User: The target is a methyltransferase domain-containing protein from Streptomyces.

Target sequence: MAEVVVPEPQDPVAPGPPVTPGQVPGGRPPGRLERLRHLAAARAVLAVAPEPESWLDVGCGRGYFCAAARRYFPYTAFDGLDATPLVEAAREVGRIEEAHRGLPEDPVTSLRLTGRYDVISLLGVRPRPGRLRAIRPILRDGGHLLVDARPDSPAALSALTAAGYRPVPPPRRRLPWQPLLARPVRVRAGR

Starting minibinder: MTKEEAKEKREEAKEKIKELFEEYEKKIKGDLSKEEKEKLFDEYEDKIVDEAEKALPSFKFATYEERDDFLDTAMMYLWKLLEVFNQ

Folding the sequences together gives this model.
Amino acid sequence: MAEVVVPEPQDPVAPGPPVTPGQVPGGRPPGRLERLRHLAAARAVLAVAPEPESWLDVGCGRGYFCAAARRYFPYTAFDGLDATPLVEAAREVGRIEEAHRGLPEDPVTSLRLTGRYDVISLLGVRPRPGRLRAIRPILRDGGHLLVDARPDSPAALSALTAAGYRPVPPPRRRLPWQPLLARPVRVRAGR
Amino acid sequence: MTKEEAKEKREEAKEKIKELFEEYEKKIKGDLSKEEKEKLFDEYEDKIVDEAEKALPSFKFATYEERDDFLDTAMMYLWKLLEVFNQ
């Protein structure tokens, strides 16, 4: 008899990966739970890096995470990168400053964004090693990567390690939800 | 601002956040329509975040543990707000 997995509470999203702009992750306004998750993600960065100059949200959709995070980072420049036209909508309404249509794996996109960001967020999507590796050159030295995963997720930690990151240890306080924060592993000099 | 003044500002903000949650708890028990309850939640969510924002300048005088403690308190009251809203 197959074991039934109890689903986690989540913000409503469209079933399955949508192929239309109106159905992609980040296209719908966040519900109350998702707004609190956005604030929790932003506070994780605020604890370790309170004054980043620049932030890229990968998979930003209509920019709702950026709008929430700006409450804690009023002077940070938020840019968005998204493969859908939602990124242009996010810029139009002022939730992000620069809209970049594409994927971090795209060489033209990567070259344009190389070394520009103190913080990069990858929320609402599974952190795969290829994506994480593609993001690495976009981070500024000393930058932080924020992923939507539990800090103790073996899959997320394995993907980060494979892509050349190390996790920032989570605080000892217990919260109902904590995102995973990481930094690139430094390359040894003379190699 | 001194380190002592910054700490006092964070403690004052934590106390105000607690008071805002208690005000919300009292008001949500009233005879409110669904639309009124939704507006009340949005109002108090915003008020709590506003109080947290006011304490952010004090963070340049704070250790990691002090920043994390403050942010955890604010986040826990936002979580409690949602819990009460869903009752």

All structures and effects on binding here are computed predictions, not measurements.

Tell me whether D68S affects how the binder binds the target.

Reply: It seems to: predicted binding improves. On the binder's helix 3, D68 forms a salt bridge and a backbone hydrogen bond with target R43 and rests against P171. The smaller, neutral serine only grazes target R43 and A47, while binder E38 gains a salt bridge to target R32. The aspartate may cost more to accommodate than its charge pairing repays. D68S enters the working design.

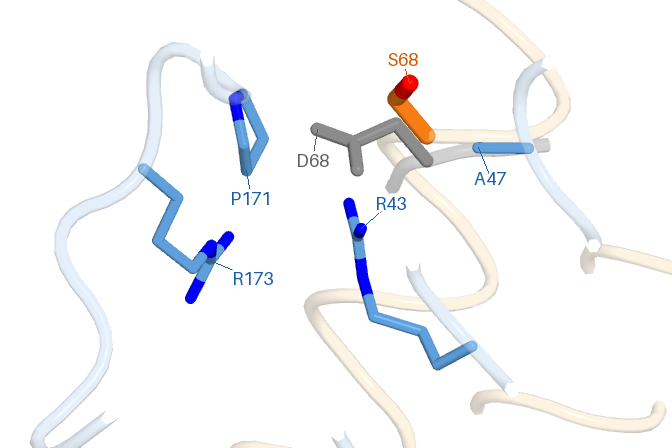
D68S, with the old side chain in gray, the new one in orange, and target R43, A47, P171 and R173 in blue. Here and below, any dashes link polar atoms that lie close in one sampled model; the description keeps to bonds found in a majority of the models.

User: What would you expect if R67Q were applied to the working design?

Reply: Expect much weaker binding, likely. R67, on helix 3, hydrogen-bonds to the backbone of target A47 and lies against A47 and P50. Glutamine is shorter and uncharged, so it may fail to hold that backbone, though this candidate has no reliable bound structure to check. R67 stays.

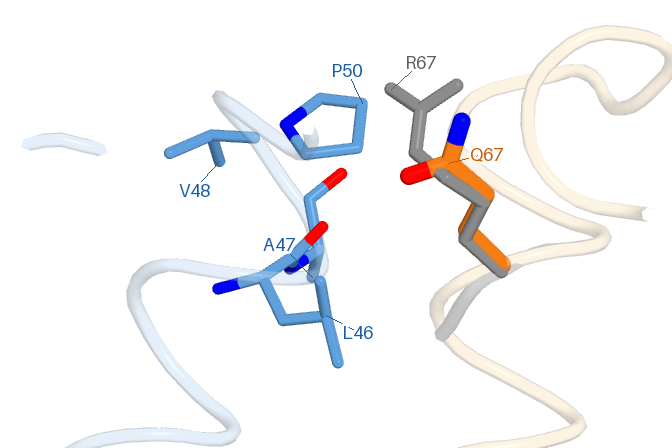
R67Q overlaid on the earlier design's pose, with target L46, A47, V48 and P50.

User: What is the expected binding outcome of E45R?

Reply: Probably greatly diminished binding. E45, on the binder's helix 2, makes a salt bridge with target R35. With arginine there, the binder cannot be placed with confidence. A plausible cause is that attraction turns into repulsion beside an arginine-rich target helix. The working design keeps E45.

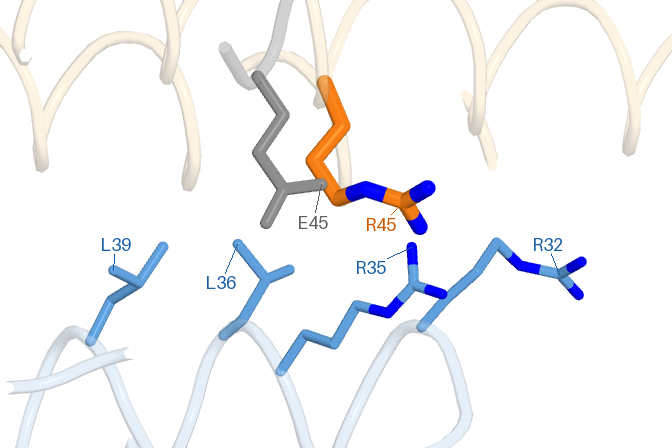
E45R with target R32, R35, L36 and L39.

User: Tell me whether E65H affects binding.

Reply: It seems to: predicted binding weakens sharply. E65 sits on helix 3 without any persistent contact with the target, and the histidine candidate yields no dependable binding mode. The contacts don't explain this loss, and the swap is dropped.

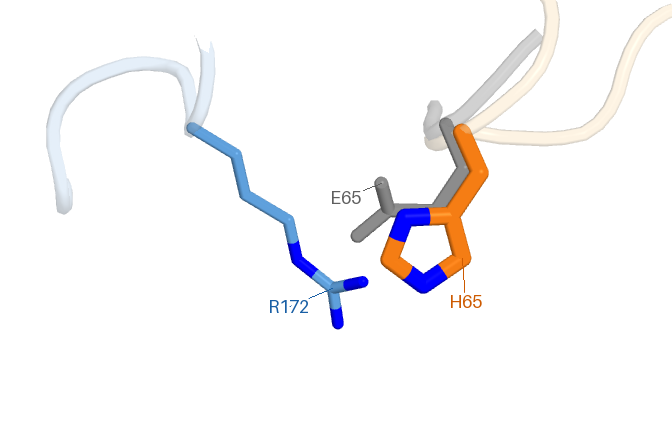
E65H superimposed on the earlier design's pose, with target R172.

User: What would you expect from R67V?

Reply: Expect far weaker binding, likely. Valine has no side-chain donor to replace the arginine's hydrogen bond to the target A47 backbone, and the binder's position becomes uncertain. Since polar glutamine and nonpolar valine both fare badly, arginine's reach or charge appears to matter here. R67 remains.

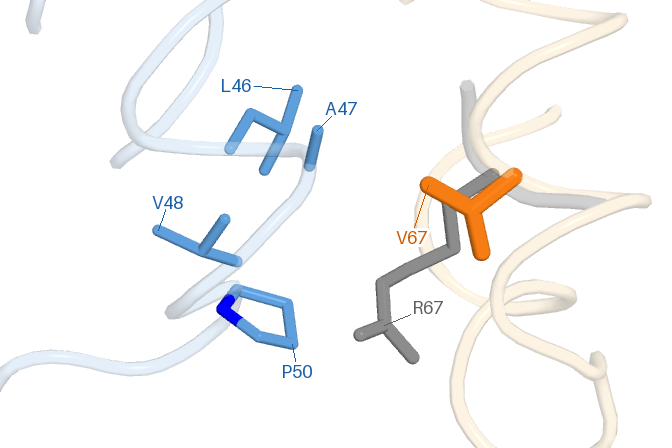
R67V laid over the earlier design's pose, with target L46, A47, V48 and P50.

User: What is the expected binding outcome of F41D?

Reply: Probably much diminished binding. F41, on helix 2, lies against target R32. Aspartate keeps that contact and adds a salt bridge, and binder E45 also pairs with R32. However, binder E38 loses its own bridge to R32, and binder M75 and L82 part from target L36 and L33, respectively. The new charge pairs apparently cannot make up for the lost hydrophobic packing, so F41 stays.

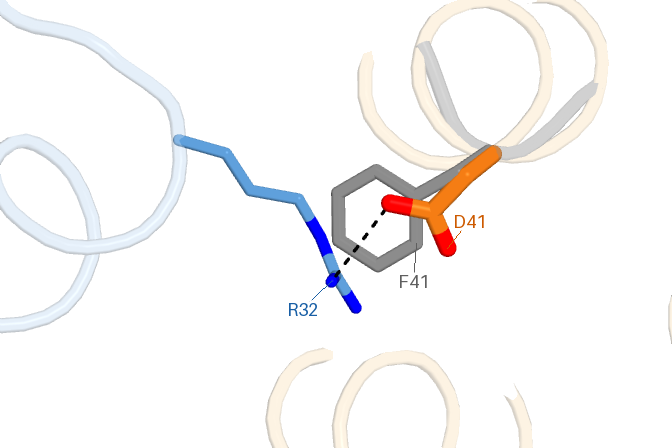
F41D with target R32, the old binder overlaid on the new pose.

User: Tell me whether Y64E changes how the binder holds the target.

Reply: It seems to: modelled binding improves. Y64, on helix 3, touches target A47 and V48 and hydrogen-bonds to the backbone of P169. Glutamate retains only the V48 contact, while binder T73 gains a hydrogen bond to target R173. Shedding the bulky ring may let the helix settle better along that target loop, and a negative charge may suit the arginine-rich surface. The working design is now Y64E/D68S.

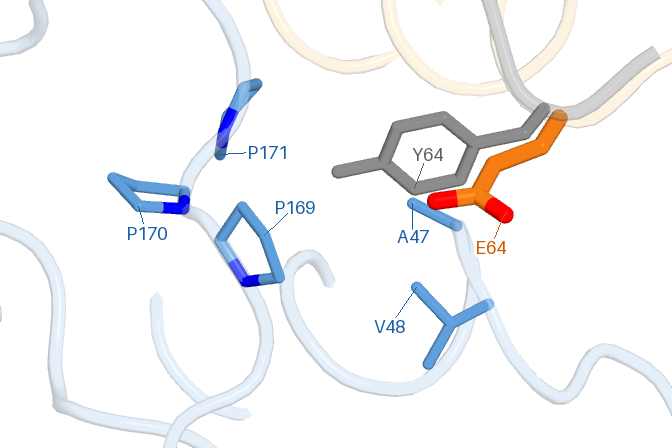
Y64E with target A47, V48, P169, P170 and P171.

User: What would you expect if L71K were applied to it?

Reply: Expect much weaker binding, likely. L71, on helix 3, nestles against target R43, L46 and A47. No trustworthy complex emerges with lysine, which would presumably have to bury a positive charge among nonpolar side chains and next to an arginine. L71 is retained.

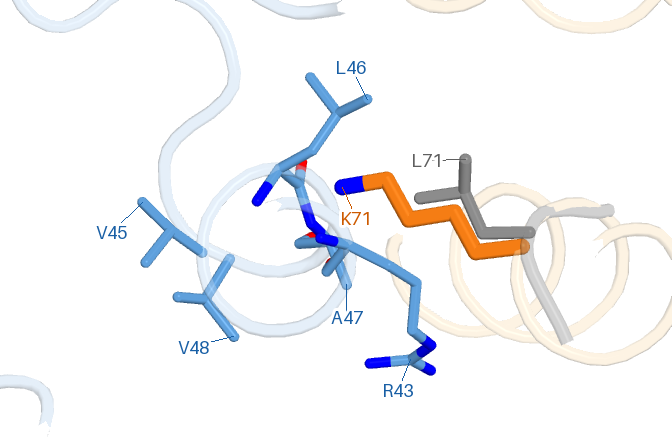
L71K overlaid on the earlier design's pose, with target R43, V45, L46, A47 and V48.

User: What is the expected binding outcome of E45W?

Reply: Probably greatly diminished binding. In the working design, E45 pairs with target R35 and touches L36. Tryptophan spreads over target R35, L36 and L39 but cannot form the salt bridge. Along helix 2, binder E38 loses its bridge to target R32, and binder D46 and V49 lose their bridge and packing, respectively, with target R71. The missing charge and added bulk may both unsettle the helix. E45 stays.

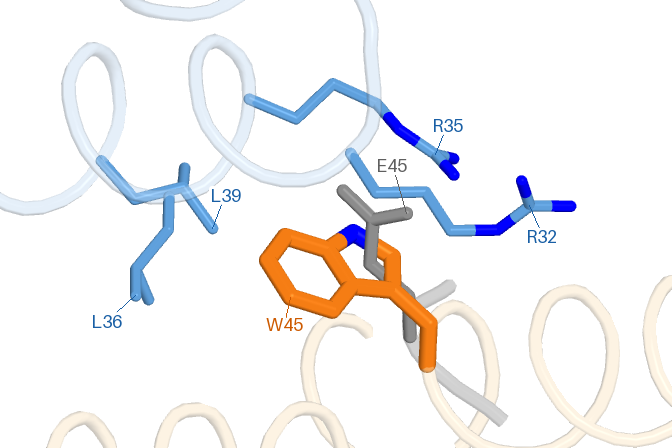
E45W with target R32, R35, L36 and L39.

User: Tell me whether W79Y affects binding.

Reply: It doesn't appear to: predicted binding is about the same. W79, on helix 3, spans target L33 and L36 in a helix and P176 and W177 in a loop. Tyrosine keeps L36 and P176, while binder M75 trades its contact with target L36 for R43. A smaller aromatic ring seems sufficient, but with no clear gain the working design keeps W79.

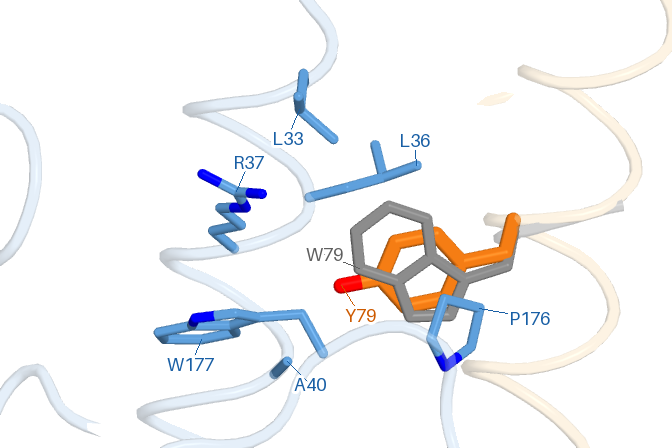
W79Y with target L33, L36, R37, A40, P176 and W177.

User: What would you expect from M75V?

Reply: Expect far weaker binding, likely. From helix 3, M75 reaches target L36, L39 and A40. Valine touches target A40 and L175 but misses L36 and L39. Binder E38 also loses its bridge to target R32, binder E45 its contact with L36, and binder T73 its hydrogen bond to R173. A short, branched side chain probably cannot fill the space as flexible methionine does, and M75 is kept.

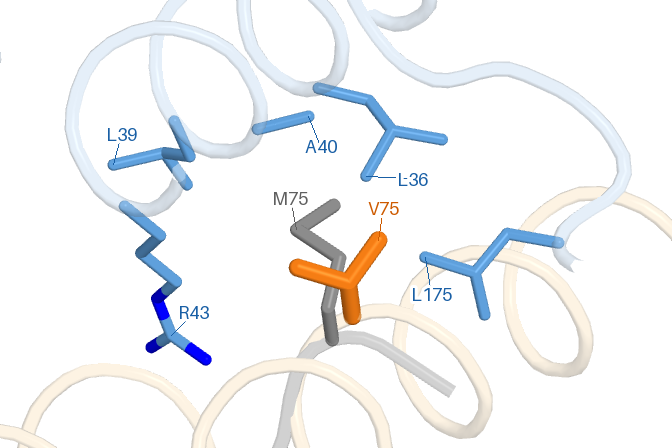
M75V with target L36, L39, A40, R43 and L175.

User: What is the expected binding outcome of S68D?

Reply: Probably much diminished binding. Where serine barely meets the target, the original aspartate recovers its salt bridge to target R43 and its contact with P171. Yet binder E38 and D69 lose their bridges to target R32 and R173, respectively, and binder E45 leaves target L36. Serine is thus favored with either tyrosine or glutamate at binder position 64, suggesting that this local salt bridge compromises the wider fit. S68 stays.

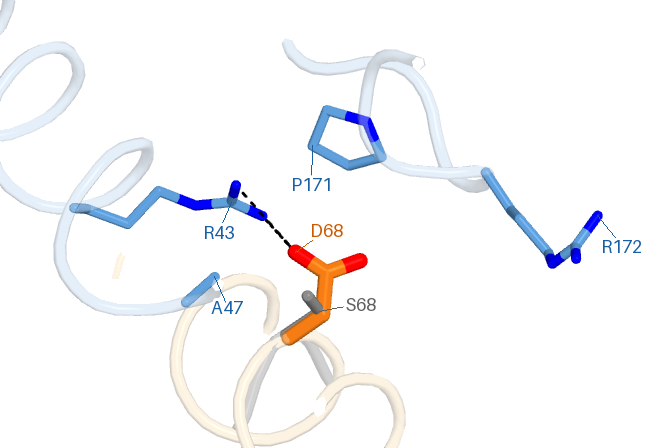
S68D with target R43, A47, P171 and R172.

User: Tell me whether E64F affects how the binder binds.

Reply: It seems to: computed binding weakens greatly. Phenylalanine keeps the glutamate's contact with target V48 and adds A47, but the bridge from binder E38 to target R32 and the hydrogen bond from binder T73 to target R173 disappear. Both tyrosine and phenylalanine trail glutamate here, which points to a preference for less bulk, a negative charge, or both. E64 remains.

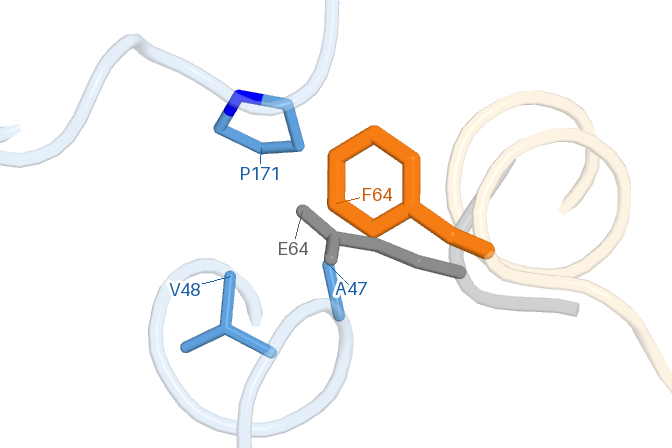
E64F with target A47, V48 and P171.

User: What would you expect if E45K were applied?

Reply: Expect much weaker binding, likely. Lysine puts a positive charge where glutamate pairs with target R35 and leans on L36, and no convincing bound arrangement results. Arginine, tryptophan and lysine all remove the negative charge and all fare badly, so the R35 salt bridge looks important. The working design keeps E45.

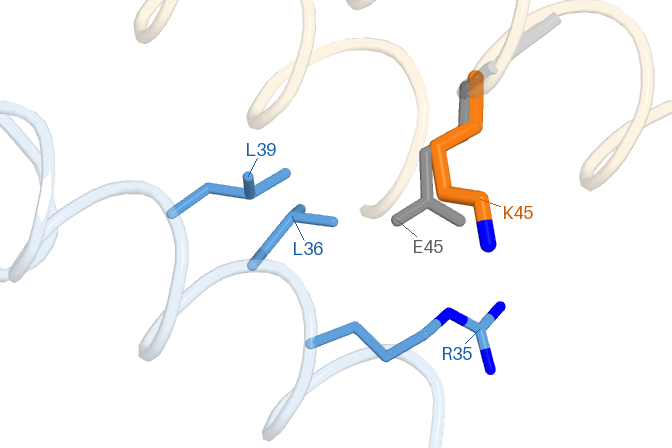
E45K superimposed on the earlier design's pose, with target R35, L36 and L39.

User: What is the expected binding outcome of E53V?

Reply: Probably improved binding. E53, on helix 2, lies against target R71 and forms a salt bridge with it. Valine instead meets target Y72, and binder D72 shifts its packing from target R173 to L175. Binder D46 and D50 still pair with R71, so another acid may be worth less than a nonpolar contact with the tyrosine. E53V joins the working design.

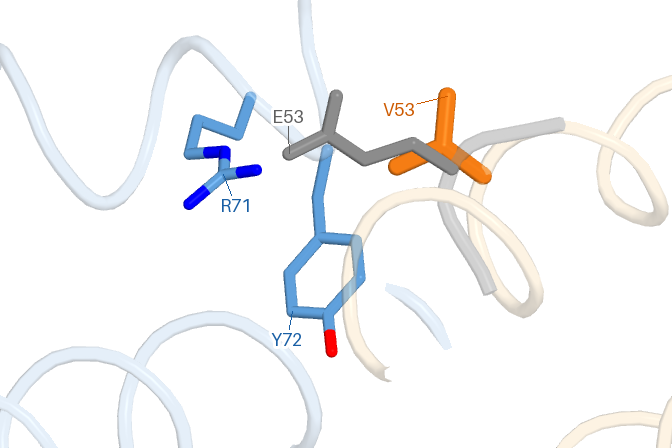
E53V with target R71 and Y72.

User: Tell me whether L78F affects binding.

Reply: It seems to: predicted binding weakens. L78, on helix 3, touches target L36, and phenylalanine extends to L39 as well. Binder V49 and M75 gain contacts with target Y72 and R43, respectively. In exchange, binder E38 loses its bridge to target R32, and binder E45 and F59 come away from target L36 and L46. The larger ring may nudge helix 2 out of place. L78 stays.

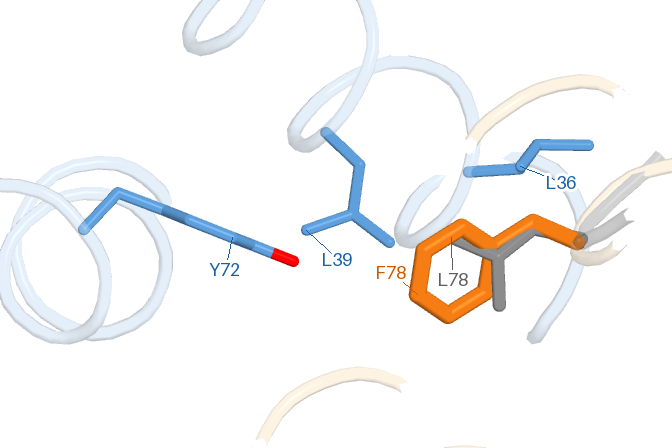
L78F with target L36, L39 and Y72.

User: What would you expect from K80I?

Reply: Expect roughly unchanged binding. Neither lysine nor isoleucine at this helix 3 position engages the target consistently. Binder D46 gains a backbone hydrogen bond with target R71, while binder D69 and T73 lose their polar links to target R173. These shifts may offset each other or simply matter little. K80 is kept.

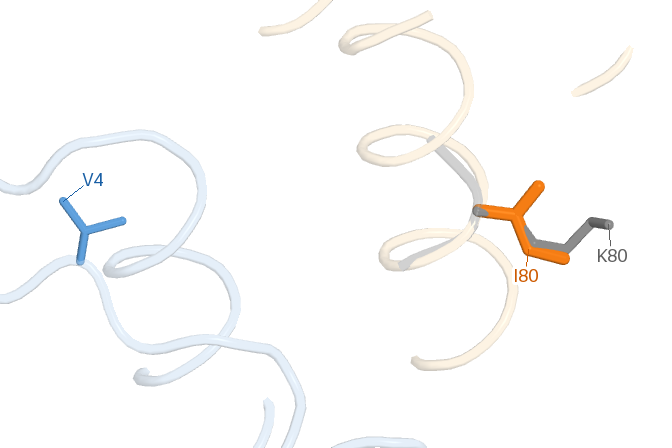
K80I with target V4.

User: Which design comes out best overall?

Reply: The one carrying E53V/Y64E/D68S. It is predicted to bind far better than the starting design, with a confidently modelled interface.

Final sequence: MTKEEAKEKREEAKEKIKELFEEYEKKIKGDLSKEEKEKLFDEYEDKIVDEAVKALPSFKFATEEERSDFLDTAMMYLWKLLEVFNQ

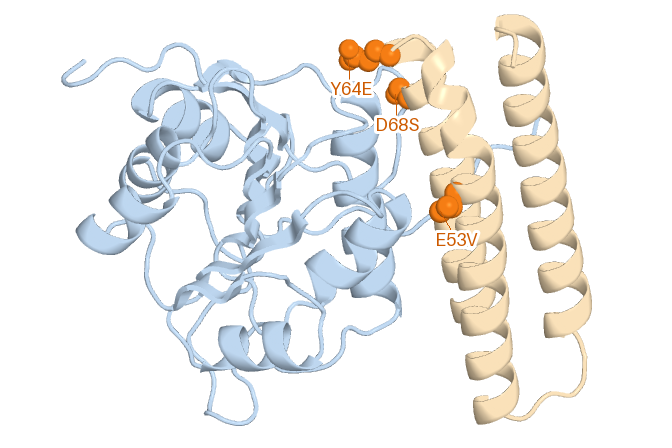
The whole final complex, with the target in pale blue, the binder in pale orange and the side chains of E53V/Y64E/D68S as orange spheres.

User: What does this target want from a binder?

Reply: The predictions favor a nonpolar core bordered by acids that face the target's arginines. On binder helix 3, that means leucine at 71 against target L46 and A47, long and flexible methionine at 75 against L36, L39 and A40, leucine at 78, and tryptophan or tyrosine at 79. Binder R67 is favored for holding the target A47 backbone, along with glutamate at 64 and small, neutral serine at 68.

On helix 2, they favor F41 against target R32, an acid at 45 for R35, and valine at 53 for Y72. Binder E38, D42, D46 and D50 supply further salt bridges, and binder L56, F59, L82 and F85 extend the packing, though no swap probes them directly.

The predictions argue against positive charge at binder positions 45 and 71, aromatic rings at 45, 64 and 78, shorter side chains at 67 and 75, and, for unclear reasons, histidine at 65. They also disfavor aspartate at 41 or 68, even though it pairs with a target arginine. An added salt bridge seems worthwhile only if the rest of the interface stays seated.